# Mutations in a nanobody against a DUF4926 domain-containing protein

The target was a DUF4926 domain-containing protein from Rhodocyclales.

Target sequence: MKTLEVVATLCDYPEWHIGRSETGTVVEVLDGDHVLVEFAHRTGIAYATVPMPIGELIQLKDTPAAPSEWGDA

Starting nanobody, numbered sequentially rather than by an antibody scheme: QVQLVESGGGLVQAGGSLRLSCAASGSTFSSYWMGWYRQAPGKQRDFLAVIYDSGGTVYADSVKGRFTISRDNAKNTAYLQMNSLKVEDTAVYYCAAFDFGGRLQLYWGQGTQVTVSS

Folding the sequences together gives this model.
Amino acid sequence: MKTLEVVATLCDYPEWHIGRSETGTVVEVLDGDHVLVEFAHRTGIAYATVPMPIGELIQLKDTPAAPSEWGDA
Amino acid sequence: QVQLVESGGGLVQAGGSLRLSCAASGSTFSSYWMGWYRQAPGKQRDFLAVIYDSGGTVYADSVKGRFTISRDNAKNTAYLQMNSLKVEDTAVYYCAAFDFGGRLQLYWGQGTQVTVSS
């Protein structure tokens, strides 16, 4: 899993207002099986940046060129 | 169950420094990832920094070079050293703990106010 990959959540995270199937962008690859994921609306304003286990995520696309590909979340 | 208590906030002049502490209850602190976030009035809570259980760190670009996250597992405490403070750093600062022992469990502290005056 690489930076700028688009992912979706497999579970709800109510403390972050992140629902199941919420989409985000990997902004950093962390140690082990974890990534830092930024969730943002189509306006570009991030509403959450969360370290997440890769097993909580599904990759939606191969390495996208720009974040605009996930802006409908 | 874990409880997090932040301390060290206060009023500081621009260019100054503060050190925040986050004391955690519980015997599993050494396995958590610890994070710092902040929230200014009318804004969403922003990510600042995370420190892994191994000691590795990641910072938001806005604070790289000025803020340092650290941990002391013997004291069950995470720290945020904040240097070269600016008025725009004024916010409530929150400690977070990430327990990856199954599905992600997320714990928050109560927050501590940091006010930077010019």

All structures and effects described here are a structural model's predictions, plausible but never verified by measurement.

## W33S

The mutation W33S, in CDR1 of the nanobody, weakened the modelled interaction. The tryptophan had rested against target residues L30, H34 and P51, and with serine in its place the complex could not be modelled reliably. A broad indole ring can cover several such side chains at once, whereas serine probably left them exposed. The starting sequence remained the working design.

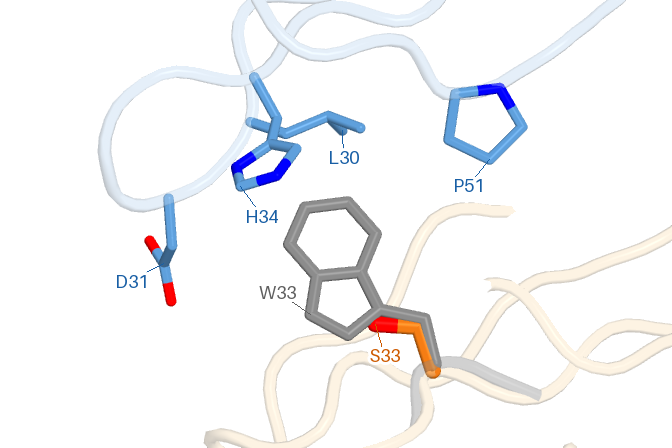
W33S overlaid on the earlier design's pose near target L30, D31, H34 and P51, with the old side chain in gray, the new one in orange and target residues in blue. Throughout, dashed lines are the polar contacts of just the one model drawn; the text goes by what most predictions agree on, which may be fewer bonds.

## F100L

With F100L in CDR3, predicted affinity decreased. The phenylalanine had lain against the target's H34, P51, M52 and P53, while the leucine variant had no dependable binding position. Leucine is also hydrophobic, but it lacks the flat aromatic face that tends to pair well with proline and histidine rings. F100 was kept.

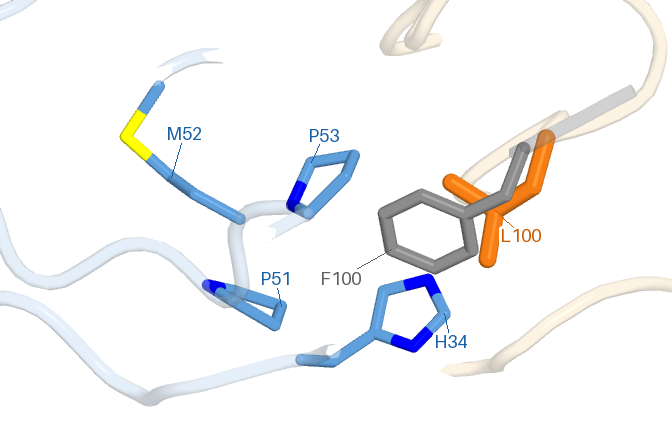
F100L superimposed on the earlier design's pose, with target H34, P51, M52 and P53.

## V58Y

Introducing V58Y into CDR2 made the modelled interaction stronger. Valine had touched target E28 and L30, and tyrosine preserved those contacts while extending to L36. The nanobody's W33 also picked up a contact with target D31. The longer side chain probably covered more of the nonpolar surface formed by the leucines on these target strands. This variant became the working design.

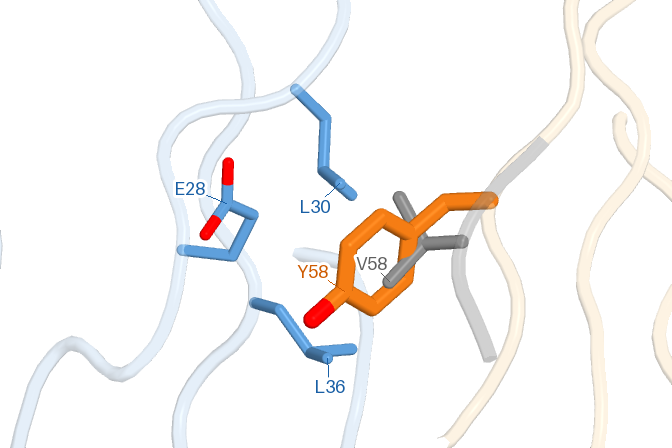
V58Y beside target E28, L30 and L36.

## S54V and R103Y

Combining S54V in CDR2 with R103Y in CDR3 decreased predicted affinity sharply. S54 had hydrogen-bonded to target D31 in the starting design, but had no stable contact in the working design. R103 lay against target C11 and donated a hydrogen bond to the backbone of D12.

The variant could not be placed with any certainty. Losing arginine's reach and positive charge near an acidic part of the target may have mattered, but the effects of the two mutations could not be separated. Neither was retained.

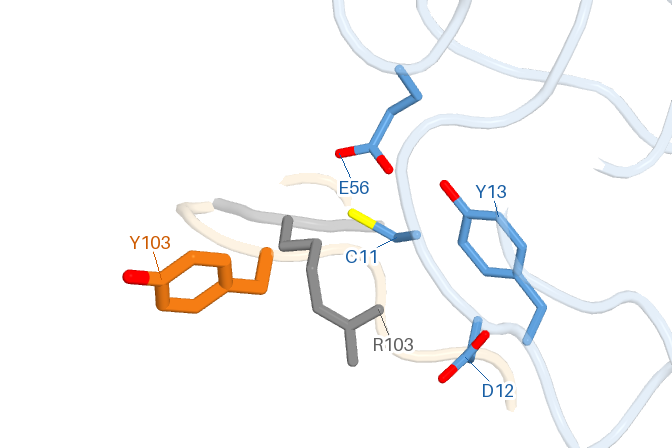
R103Y overlaid on the earlier design's pose, with target C11, D12, Y13 and E56.

## F100L in the Y58 background

Made this time in the design carrying Y58, F100L left the modelled interaction much weaker. The phenylalanine had been in contact with target H34, P51 and P53, and replacing it again left the arrangement of the complex uncertain. The added coverage at position 58 apparently could not compensate for this ring, so F100 stayed.

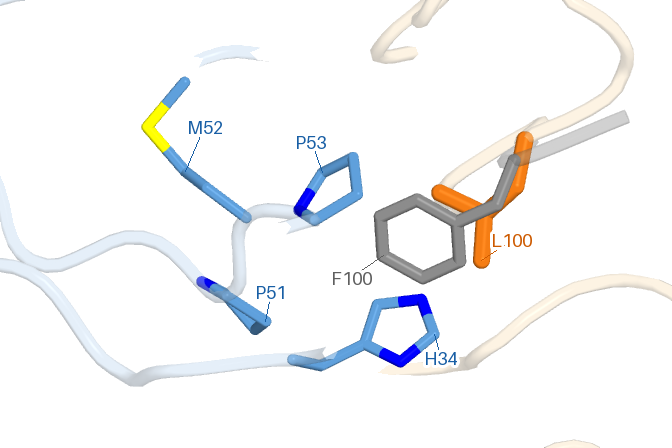
F100L mapped onto the earlier design's pose, among target H34, P51, M52 and P53.

## F98I and F100M

The CDR3 pair F98I and F100M brought a large decrease in predicted affinity. F98 had bridged target W16 and P51, and F100 had met P51 along with H34 and P53. No trustworthy binding position emerged for the variant. Both replacements were nonpolar, which suggested that hydrophobicity alone was not enough for this ring-rich surface, although the cost of each was unknown. Both phenylalanines were kept.

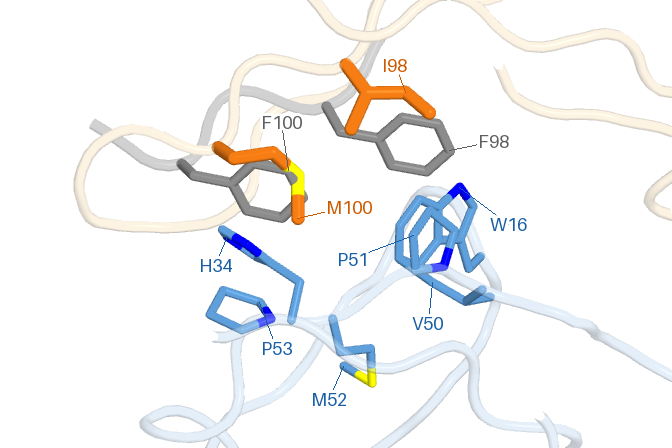
F98I and F100M with target W16, H34, V50, P51, M52 and P53.

## Y32L and L106T

When Y32L in CDR1 was paired with L106T in CDR3, the modelled interaction became much stronger. Position 32 had no consistent contact with the target as either tyrosine or leucine. At position 106, leucine had simply leaned against target W16. Threonine touched both E15 and W16, hydrogen-bonded to W16, and formed a backbone hydrogen bond with E15.

A short side chain bearing both a methyl and a hydroxyl plausibly suited this partly polar target loop. The new contacts pointed toward L106T, but neither mutation was tested alone, and an indirect contribution from Y32L remained possible. Both entered the working design.

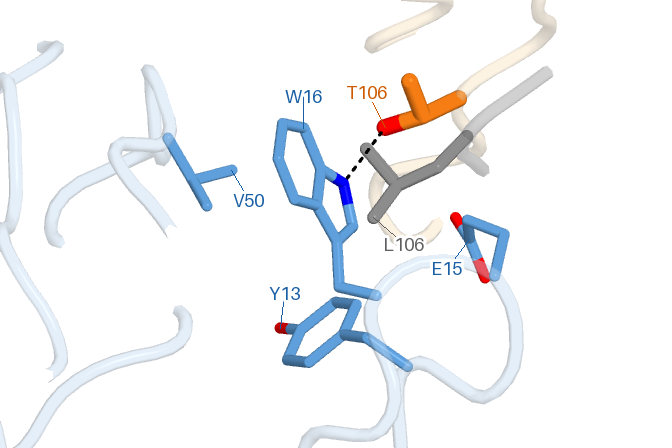
L106T next to target Y13, E15, W16 and V50.

## Q105R

Predicted affinity increased with Q105R in CDR3. Glutamine had only grazed target E15, whereas arginine formed a salt bridge with it. The nanobody's framework residue W108 also gained a hydrogen bond to the E15 backbone. A long, positively charged side chain complemented the glutamate and may have helped settle the neighboring nanobody residues against the target loop. R105 was carried forward.

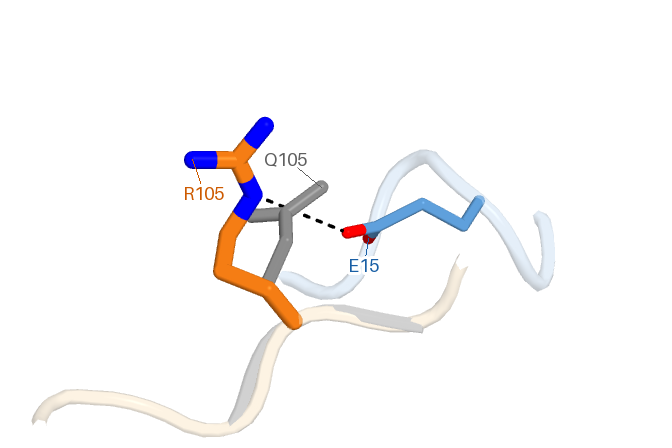
Q105R and target E15.

## W33Y

The CDR1 mutation W33Y weakened the modelled interaction considerably. Tryptophan had spanned target L30, D31, H34 and P51. Tyrosine hydrogen-bonded to H34 and touched H34 and P53, but gave up L30, D31 and P51. Elsewhere, the salt bridge from R105 and the hydrogen bond from W108 to target E15 both disappeared.

The smaller ring seemed unable to reproduce the indole's coverage, and the more distant losses suggested a shift in how the nanobody sat. W33 was retained.

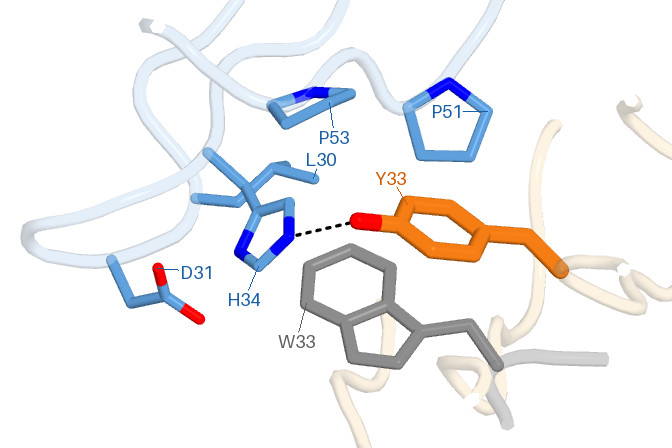
W33Y among target L30, D31, H34, P51 and P53.

## Y58W

Y58W, in CDR2, decreased predicted affinity. Tryptophan touched the same target residues as tyrosine, E28, L30 and L36, so the local contacts did not explain the result. The losses lay elsewhere: the nanobody's F98 no longer met target W16, T106 no longer rested against E15, and W108 lost its hydrogen bond to the E15 backbone. The bulkier ring may have nudged the nanobody out of position without reaching anything new. The working design kept Y58.

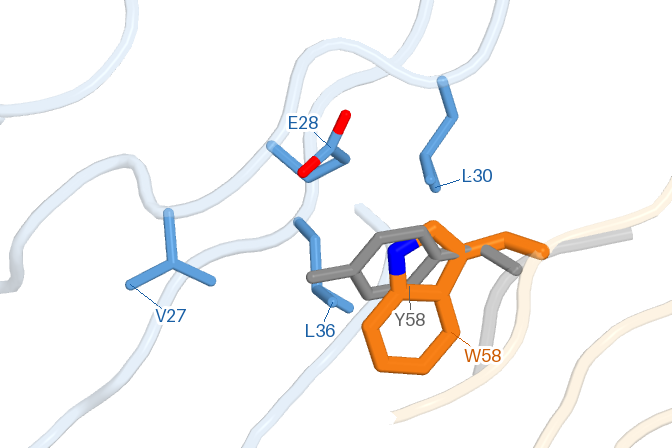
Y58W alongside target V27, E28, L30 and L36.

## W33S and Y58H

Together, W33S in CDR1 and Y58H in CDR2 made the modelled interaction far weaker. W33 had covered target L30, D31, H34 and P51, and Y58 had covered E28, L30 and L36. With both replaced by smaller, more polar residues, the model found no convincing arrangement. Since W33S had already been unfavorable alone, this variant said little about histidine at position 58. Both mutations were dropped.

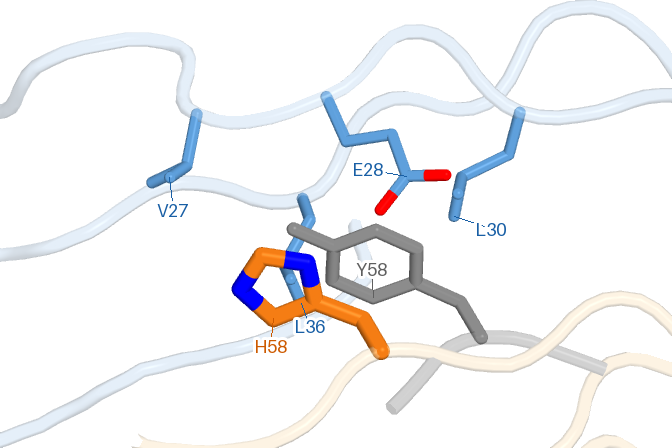
Y58H with target V27, E28, L30 and L36.

## Y58E and R103I

For the variant carrying Y58E in CDR2 and R103I in CDR3, predicted affinity decreased steeply. The tyrosine had sat against target E28, L30 and L36, and the arginine against C11. The variant's position on the target was unresolved.

Glutamate would have placed a negative charge beside target E28 and its neighboring leucines, while isoleucine removed a positive charge facing an acidic protein. Either could have been costly, and the working design was left unchanged.

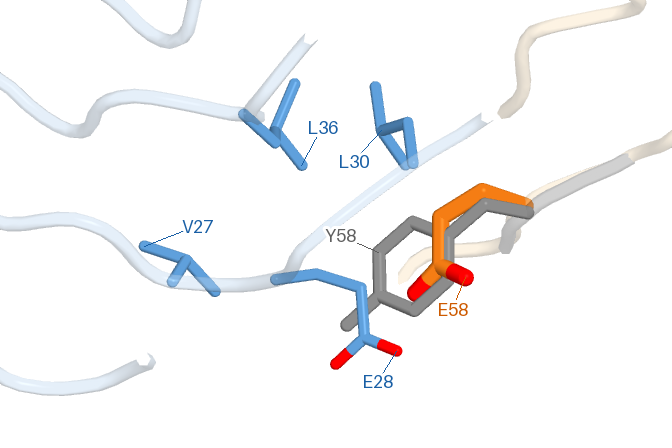
Y58E superimposed on the earlier design's pose, near target V27, E28, L30 and L36.

## F98L and F100Y

Making F98L and F100Y together in CDR3 greatly weakened the modelled interaction. The original rings had jointly covered target W16, H34, P51 and P53, and the variant could not be positioned reliably. Leucine removed an aromatic face, while tyrosine added a hydroxyl that may have been hard to accommodate. The pairing left open whether Y100 alone would be tolerated. Neither mutation was adopted.

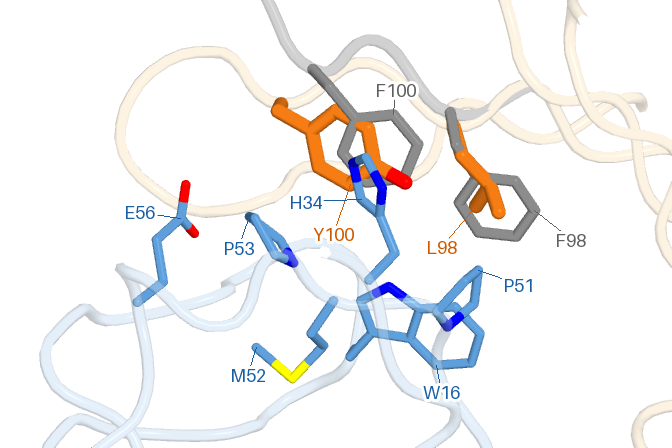
F98L and F100Y overlaid on the earlier design's pose, with target W16, H34, P51, M52, P53 and E56.

## T106N

A large decrease in predicted affinity followed T106N in CDR3. Asparagine still touched target E15 and W16, but lacked the hydrogen bonds that threonine had made with them. The nanobody also lost the contact between R103 and target C11, and the hydrogen bond from W108 to the E15 backbone. Polarity alone was apparently insufficient, and the site probably depended on threonine's compact shape and the placement of its hydroxyl. T106 stayed.

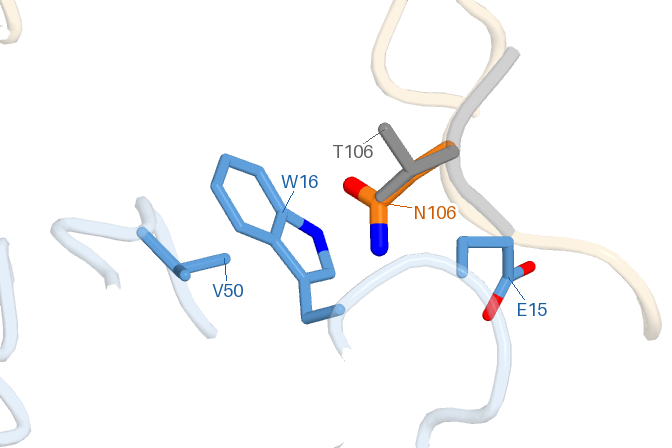
T106N beside target E15, W16 and V50.

## W33S in the L32, Y58, R105 and T106 background

Applied alone to the working design, W33S made the modelled interaction much weaker. Serine held no lasting contact where tryptophan had met target L30, D31, H34 and P51. As with W33Y, the R105 salt bridge and the W108 hydrogen bond to target E15 were also lost. This suggested that W33 helped hold the wider interface in place as well as covering its own patch, and it was kept.

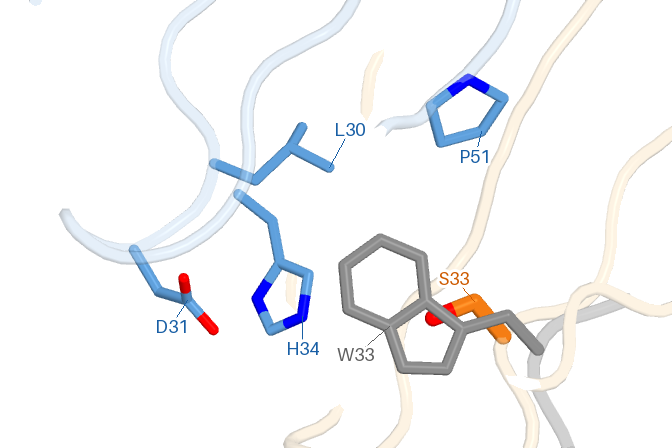
W33S with target L30, D31, H34 and P51.

## T106K

With T106K in CDR3, predicted affinity decreased markedly. Lysine kept a contact with target W16, but lost threonine's hydrogen bonds and its contact with E15. The backbone hydrogen bond between the nanobody's L104 and target E56 also went, as did the links from R105 and W108 to E15.

Despite its positive charge, lysine formed no salt bridge with the nearby glutamate. Like leucine and asparagine, it is longer than threonine and may have kept CDR3 from seating closely. The mutation was not carried forward.

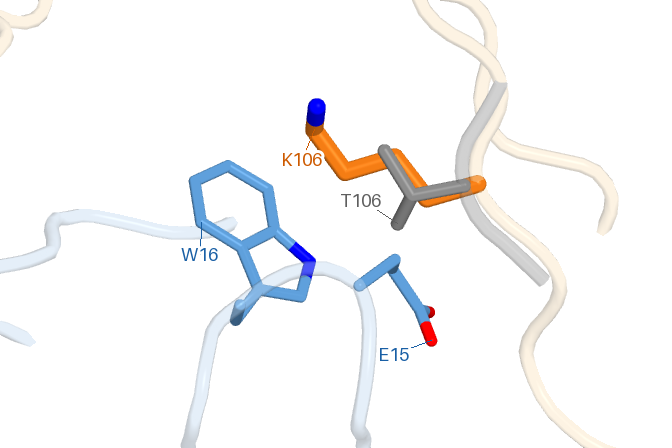
T106K next to target E15 and W16.

## Y52R

The CDR2 mutation Y52R left the modelled interaction essentially unchanged. Tyrosine had lain against target L30 and D31, whereas arginine hydrogen-bonded to the L30 backbone and made no salt bridge with D31. The new polar contact may have roughly offset the lost packing. The working design kept Y52.

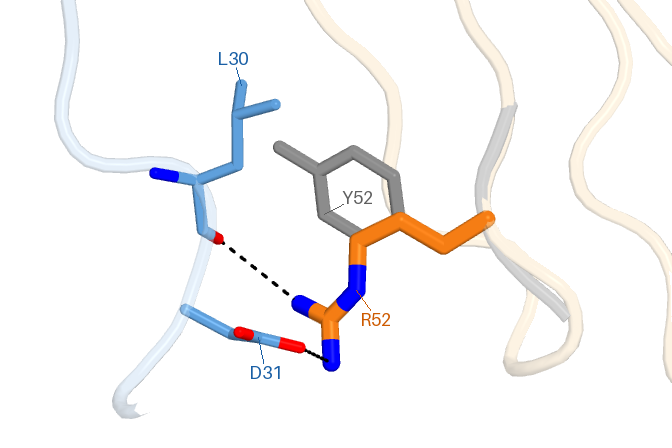
Y52R near target L30 and D31.

## F98L

On its own, F98L in CDR3 decreased predicted affinity substantially. Phenylalanine had linked target W16 and P51, and the leucine variant had no well-defined place on the target. This mutation was therefore enough for a large loss without an accompanying change at position 100. Leucine probably lacked the reach and flat surface needed to engage both target rings, and F98 was retained.

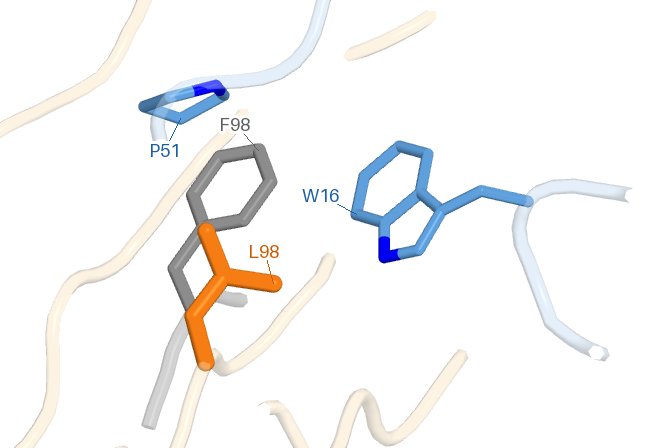
F98L with target W16 and P51.

## Y52L

Predicted affinity stayed about level with Y52L in CDR2. Leucine only brushed target L30 and D31, where tyrosine had made fuller contact. The nanobody's Y58 gained a hydrogen bond to the target's L30 backbone but lost touch with L36, and L104 gained a contact with target P53. These small adjustments may have balanced out, and position 52 again appeared tolerant. Y52 remained in the working design.

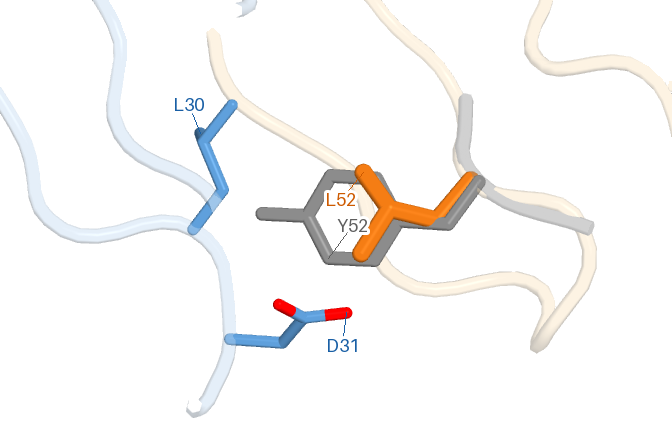
Y52L beside target L30 and D31.

## The resulting design and the target's preferences

The best design overall carried Y32L, V58Y, Q105R and L106T. Its interface was modelled with confidence, and its predicted affinity was far higher than that of the starting nanobody.

Final sequence: QVQLVESGGGLVQAGGSLRLSCAASGSTFSSLWMGWYRQAPGKQRDFLAVIYDSGGTYYADSVKGRFTISRDNAKNTAYLQMNSLKVEDTAVYYCAAFDFGGRLRTYWGQGTQVTVSS

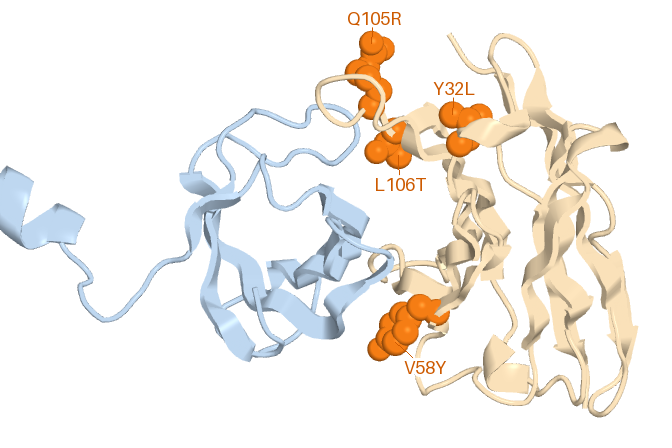
The whole final complex, with the target in pale blue, the nanobody in pale orange and the side chains that differ from the start as orange spheres.

The predictions favored an aromatic core on the nanobody: tryptophan at 33 over target L30, D31, H34 and P51, phenylalanine at 98 between W16 and P51, and phenylalanine at 100 against H34, P51 and P53. At 58, tyrosine did better than valine or tryptophan across target E28, L30 and L36. Beside the target's E15 and W16, the preferred residues were a compact, hydrogen-bonding threonine at 106 and a salt-bridging arginine at 105.

The nanobody's Y37, Q44, F47, L104 and W108 also contacted the target but were never varied, and R103 was changed only in pairs. Position 52 accepted arginine or leucine with little predicted effect. The nanobody's D53 lay close to the like charge of target D31, a possible repulsion that went untested.

The predictions argued against shrinking W33, replacing F98 or F100 with aliphatic residues, enlarging Y58, and putting longer side chains at 106. They favored keeping the aromatic core intact and placing polar groups where they could reach a specific partner on the target.